Nanobody recognition of Marinobacter FliT

The target was the protein FliT from Marinobacter: MALILEQFDRLLDDMRHALVKEDWQGLSVLDASARPLVESLMAELRSGEVPTPLVQERLEELQAICQQAQSAAVASRDEARKALEGMRRTSSAARTYQDVSGRRSR

The starting nanobody, numbered sequentially like the target, was: EVQLVESGGGLVQAGGSLGLSCSASGLIDDGYSMGWYRQAPGKQREFVARIFSDGLILYADTVKGRFTISRDNAKNTVYLQMNSLKPEDTAVYYCSSRRNGGPSYWGQGTLVTVSS

Co-folded model of the target and the binder:
């Protein structure tokens, strides 16, 4: 078992767990760590130390994780945006009521 | 050594459904991840879905929401339920199994043809 495959599979495990928890900052850190590991994996592929199918499988899984993370992040942002629009309307109404109340109490 | 045998392929009309199964023999425990790949004529093999030993699941974007992967550890069998099938889903579907850091094992494939 090649050390690089074990290291890469641990990265994939960590990314999957961060994705399930919607830990976007953790995913960003793990994604930054992915680049040097991909470079190392490709170097071992070019040297013939790791077979092509094993590399392709891992890269396909990394791509799937990234695509799912991107979709989940967009969905989470959209839910927050909708909730905040309601709060903006409430804040605007409250400010208007404060202005009206201040004029009447004068 | 692990042997994988796919079944359930066939001809189905667009919009239809089809279930695939893959039986594994030689596996010692449920520590292996199991998944599905497919290869259309003249194209490179592509990832479809995988279920991991901790129960987490990944899908390719092209099948998410239409395909469901599941696993029966007692039978060492993985399933792929394919709904809302499209002609673009026509391919040979391969079962795959892997332990972290280890080699992959592959079945011989089962043909799925989706007619328009």
């Amino acid at each position: 078992m090649a050390l690089i495959l074990e290291q890469f599979d641990r990265l994939l495990d960590d990314m999957r767990h961060a994705l399930v928890k919607e830990d976007w900052q953790g995913l960003s850190v793990l994604d930054a760590s992915a680049r040097p590991l991909v470079e190392s994996l490709m170097a071992e592929l070019r040297s013939g130390e790791v077979p092509t199918p094993l590399v392709q499988e891992r890269l396909e899984e990394l791509q799937a994780i990234c695509q799912q993370a991107q979709s989940a992040a967009v969905a989470s942002r959209d839910e927050a945006r909708k909730a905040l629009e309601g709060m903006r309307r409430t804040s605007s109404a409250a400010r208007t009521y404060q202005d009206v109340s201040g004029r009447r109490s004068r | 050594e692990v042997q994988l045998v796919e079944s359930g392929g066939g001809l189905v009309q667009a919009g239809g459904s089809l279930g695939l199964s893959c039986s594994a023999s030689g596996l010692i425990d449920d520590g292996y991840s199991m998944g599905w790949y497919r290869q259309a004529p003249g194209k490179q093999r592509e990832f479809v879905a995988r279920i991991f030993s901790d129960g987490l699941i990944l899908y390719a974007d092209t099948v998410k929401g239409r395909f469901t992967i599941s696993r029966d550890n007692a039978k060492n069998t993985v399933y792929l339920q394919m709904n809302s099938l499209k002609p673009e889903d026509t391919a040979v579907y391969y079962c795959s199994s892997r332990r972290n850091g280890g080699p992959s094992y592959w079945g011989q494939g089962t043909l799925v043809t989706v007619s328009s």

All structures and outcomes were computed, not measured, with each effect resting on how a prediction model rated the interface.

The first variant, S96->W + G101->A in CDR3, weakened the modelled interaction. Binder S96 had only grazed target E57, while the backbone of G101 had hydrogen-bonded to target D9. Both replacements added bulk, but the variant could not be placed reliably and neither could be singled out. The starting design remained the incumbent.

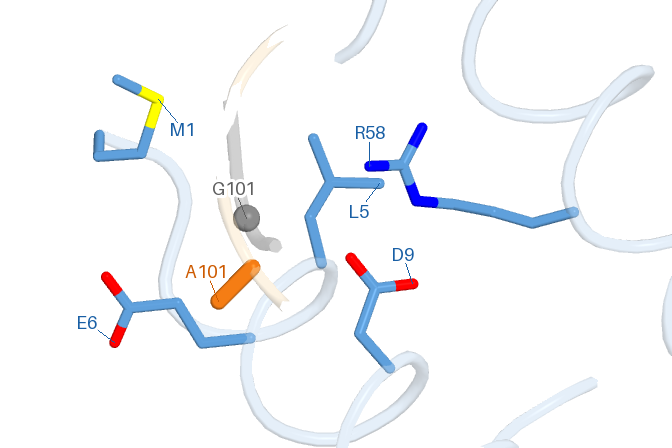
G101->A near target D9 and R58, with the old side chain gray, the new one orange and target residues blue. These views use one predicted model apiece and draw its polar contacts as dashes; a bond that most other predictions lack is treated as absent in the text.

With L58->Y in CDR2, predicted affinity was lower. The leucine had rested against target I65 and Q68. No dependable pose emerged, though a larger, more polar ring may have fitted poorly against this helix.

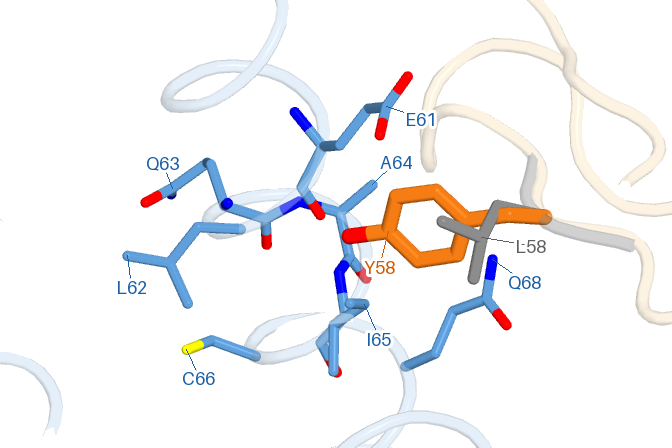
L58->Y laid onto the earlier pose, near target A64, I65 and Q68.

Combining F52->Y + R98->S made the modelled interaction much weaker. In CDR2, F52 had lain against target R16 and E61, while in CDR3, R98 had formed salt bridges with target E57 and E61. Serine could not supply that charge pairing, a plausible cost, although the variant's placement was uncertain.

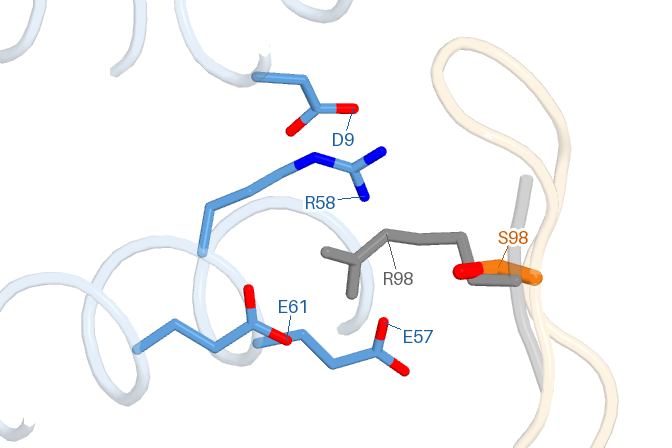
R98->S laid onto the earlier pose, near target E57, R58 and E61.

G101->D in CDR3 lowered predicted affinity sharply. Where glycine had offered a backbone hydrogen bond to target D9, aspartate brought a like charge, and the pose became uncertain. Repulsion was one possibility, but crowding or lost backbone freedom would also fit the earlier variant containing alanine.

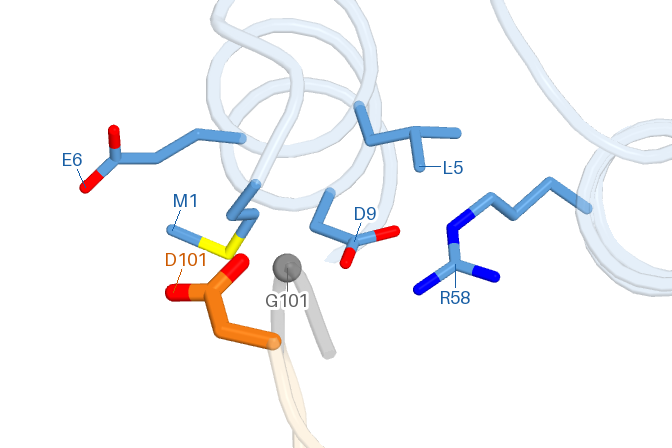
G101->D with target E6, D9 and R58.

Taken alone, F52->Y in CDR2 made the modelled interaction much stronger. The ring stayed against target R16 and now hydrogen-bonded to target E61, which also gained a contact with binder L58. The added hydroxyl apparently gave the carboxylate a polar partner while preserving the aromatic packing. This variant became the incumbent and pointed to R98->S as the likely liability in the earlier pair.

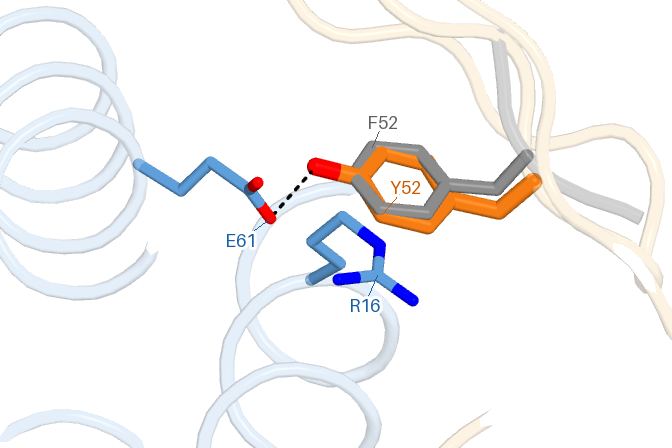
F52->Y with target R16 and E61.

Predicted affinity rose with L56->F + G102->A, and both were carried forward. In CDR2, phenylalanine kept the contacts with target R16 and V20 and exchanged H17 for L19, plausibly covering more hydrophobic surface. In CDR3, alanine preserved the backbone hydrogen bond to target R58. Elsewhere, binder D54 gained a salt bridge with target R16, binder I57 a backbone hydrogen bond to target Q68, and binder P103 a contact with target L54. The credit could not be divided.

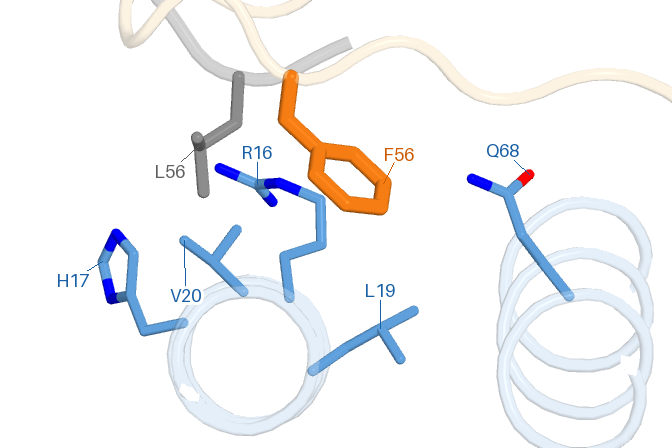
L56->F with target R16, H17, L19 and V20.

The CDR2 pair D54->S + Y59->R strengthened the modelled interaction and became the incumbent. Serine made no lasting contact, giving up the aspartate's salt bridge to target R16 and hydrogen bond to H17. Arginine formed a backbone hydrogen bond to target Q68, where tyrosine had merely brushed A64 and Q68. The aspartate's bonds were thus dispensable, at least in this combination.

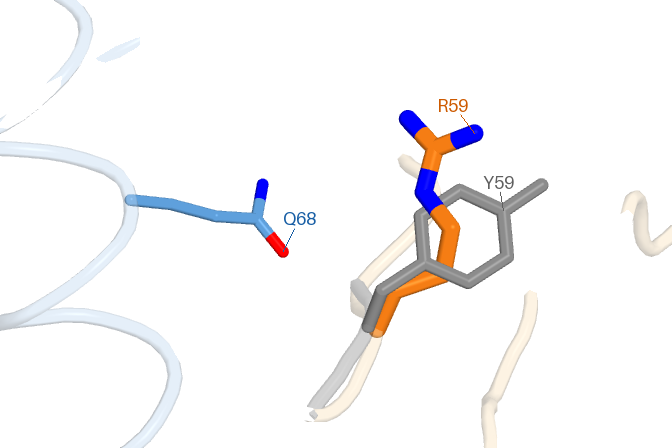
Y59->R beside target Q68.

For I57->R + N100->P, predicted affinity was higher, and the pair was retained. In CDR2, position 57 kept its backbone hydrogen bond to target Q68, while binder R59 now also leaned against that glutamine. In CDR3, proline lost the asparagine's hydrogen bond to target D13 and most of its contact with D9. Closer packing at Q68 or a stiffer loop might have outweighed those losses.

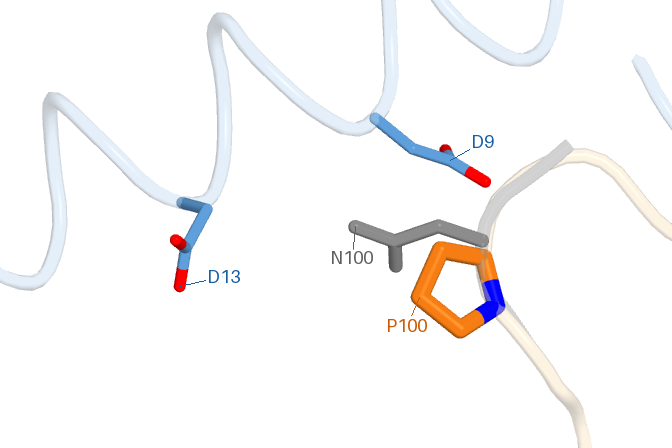
N100->P with target D9 and D13.

The modelled interaction became much weaker with R50->H + F56->Y in CDR2. Binder R50 had formed a salt bridge with target E61, and F56 had covered target R16, L19 and V20. A shorter, mostly neutral histidine would probably lose the bridge, and a hydroxyl might suit the hydrophobic patch poorly, but there was no reliable pose to support either idea.

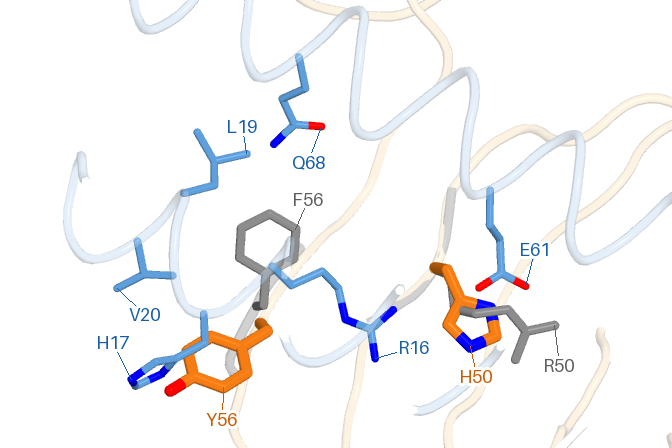
R50->H + F56->Y laid onto the earlier pose, near target R16, L19, V20 and E61.

Y52->F + P100->G gave lower predicted affinity. The CDR2 ring still met target R16 but lost its hydrogen bond to E61, while glycine in CDR3, like proline, scarcely reached target D9. This agreed with the earlier benefit of the hydroxyl, though a looser loop may have contributed.

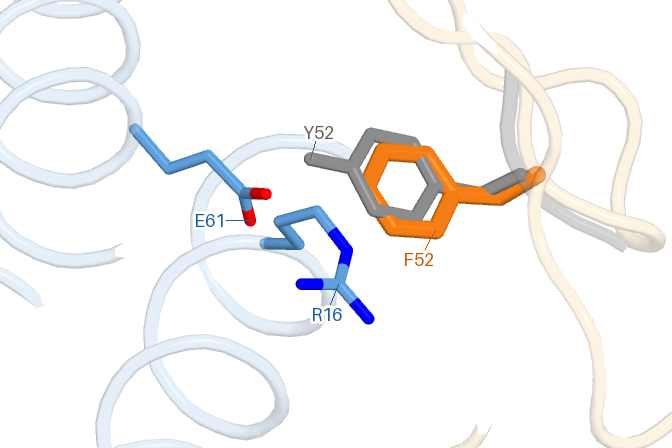
Y52->F with target R16 and E61, the old binder laid onto the new pose.

The single CDR3 replacement P100->K left predicted affinity much lower. Lysine made fuller contact with target D9 than proline had and formed a salt bridge with D13, while binder R98 gained a bridge to target D9. However, the pose shifted, and framework F47 lost its backbone hydrogen bond to target E60. The new charge pairs seemed to come at the expense of the overall fit.

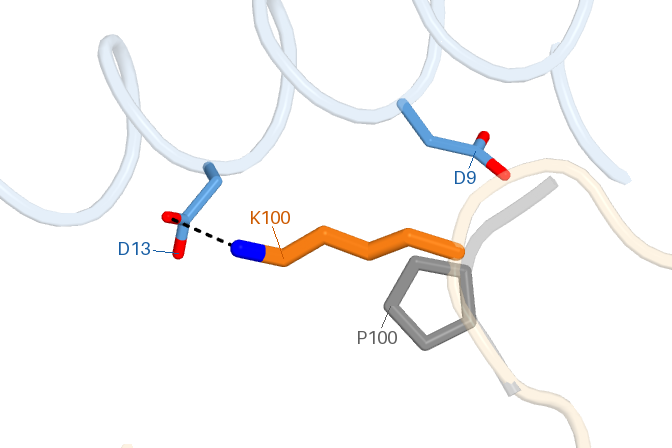
P100->K with target D9 and D13.

With P100->R + S104->R, both in CDR3, the modelled interaction weakened greatly. Unlike proline, R100 lay along target E6, D9 and R10 and bridged to D13, and position 104 traded its hydrogen bond to target E57 for a salt bridge. The binder shifted, bringing its Y52, S54 and F56 against target E61, H17 and I65, respectively, while its F47 lost hold of target E60 and A64. Again, added salt bridges apparently failed to compensate for displacement.

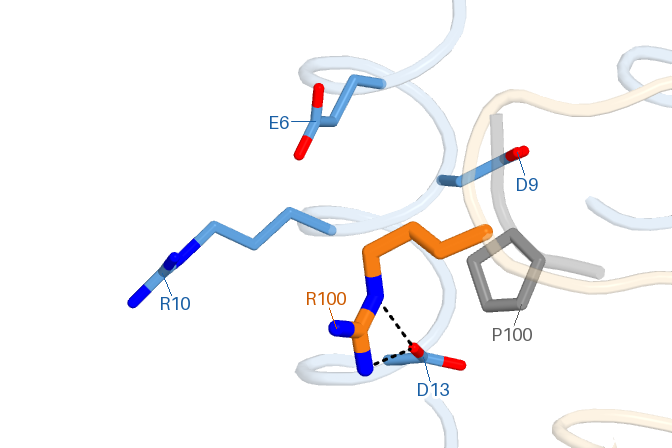
P100->R with target E6, D9, R10 and D13.

R57->N in CDR2 reduced predicted affinity. The backbone hydrogen bond to target Q68 survived, but binder R59 no longer nestled against that residue. Since this packing had also been absent with isoleucine at 57, arginine may have helped indirectly, by positioning its neighbour.

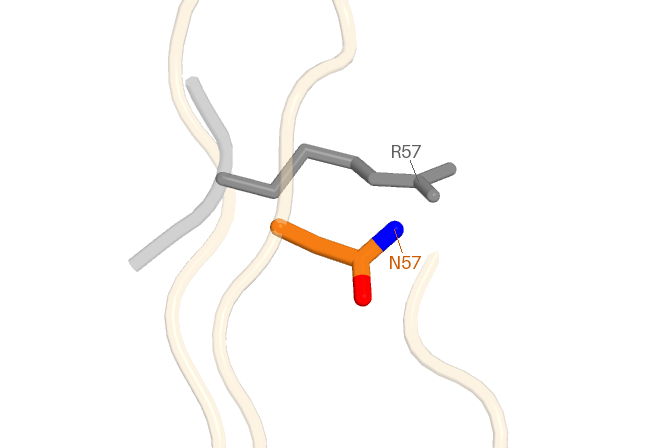
R57->N, with no target residue close enough to be drawn.

Predicted affinity fell steeply for L58->F + P100->A. In CDR2, leucine had fitted against target E61, A64 and I65, whereas the CDR3 proline had only skimmed target D9. The variant had no trustworthy pose. Together with the earlier tyrosine, it suggested too little room for a ring at binder position 58, although removing proline could also have mattered.

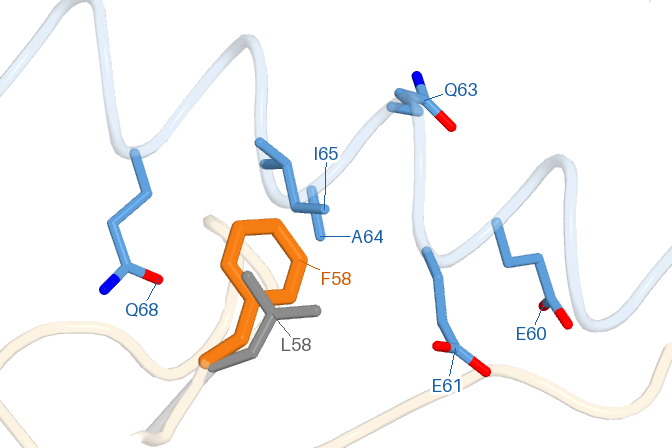
L58->F laid onto the earlier pose, near target E61, A64 and I65.

R50->I + R98->K produced a much weaker modelled interaction. These arginines, in CDR2 and CDR3, had both paired with target E61, and R98 also with target E57. Isoleucine removed one charge, while lysine kept the other with less reach and fewer hydrogen-bond donors. The placement was uncertain, and whether lysine alone would have served remained unknown.

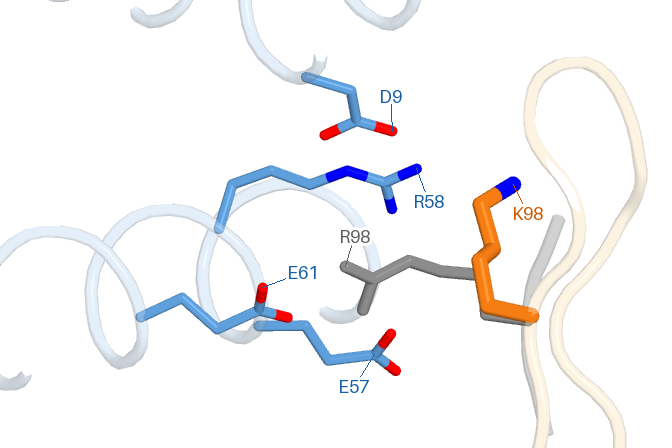
R98->K laid onto the earlier pose, near target E57, R58 and E61.

For Y52->I + R57->I in CDR2, predicted affinity was far lower. Position 52 lost both the ring that had met target R16 and the hydroxyl that had bonded to E61. Isoleucine at 57 had previously allowed the backbone bond to target Q68, making the tyrosine the likelier loss, but no credible pose was available to test that inference.

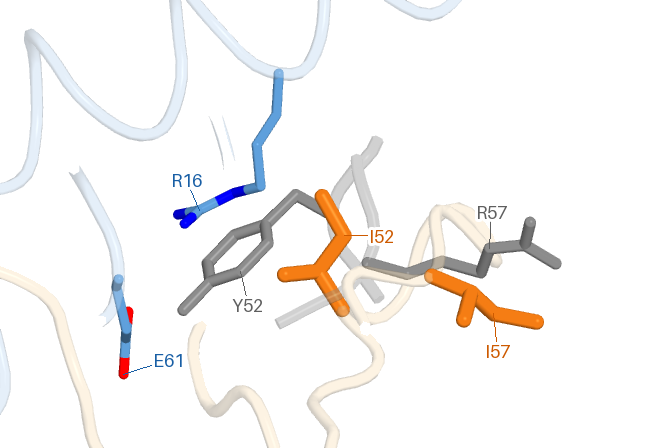
Y52->I + R57->I with target R16 and E61.

The best design overall carried F52->Y + D54->S + L56->F + I57->R + Y59->R + N100->P + G102->A. It had a confidently modelled interface and much higher predicted affinity than the start. Its sequence was: EVQLVESGGGLVQAGGSLGLSCSASGLIDDGYSMGWYRQAPGKQREFVARIYSSGFRLRADTVKGRFTISRDNAKNTVYLQMNSLKPEDTAVYYCSSRRPGAPSYWGQGTLVTVSS

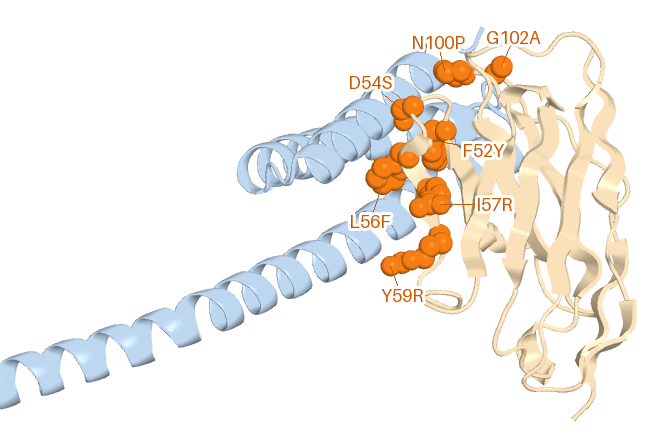
The whole final complex, with the target pale blue, the binder pale orange and side chains that differ from the start as orange spheres.

The predictions favored a binder that surrounded target E61 with complementary partners: arginines at 50 and 98, the latter also reaching target E57, and tyrosine at 52, the clearest single gain. They also favored hydrophobic side chains sized to their sites, with leucine at 58 against target A64 and I65 and, on the evidence of paired replacements, phenylalanine at 56 over target L19 and V20. Arginines at 57 and 59 accompanied backbone bonding and packing at target Q68. In CDR3, the preferred design had proline at 100, followed by glycine and alanine making backbone bonds to target D9 and R58.

The predictions disfavored variants that put a ring at binder position 58, added a side chain at 101, or removed the partners of target E61. They also disfavored long, positive side chains at 100, which reached target D13 but shifted the binder and loosened the contact between framework F47 and target E60.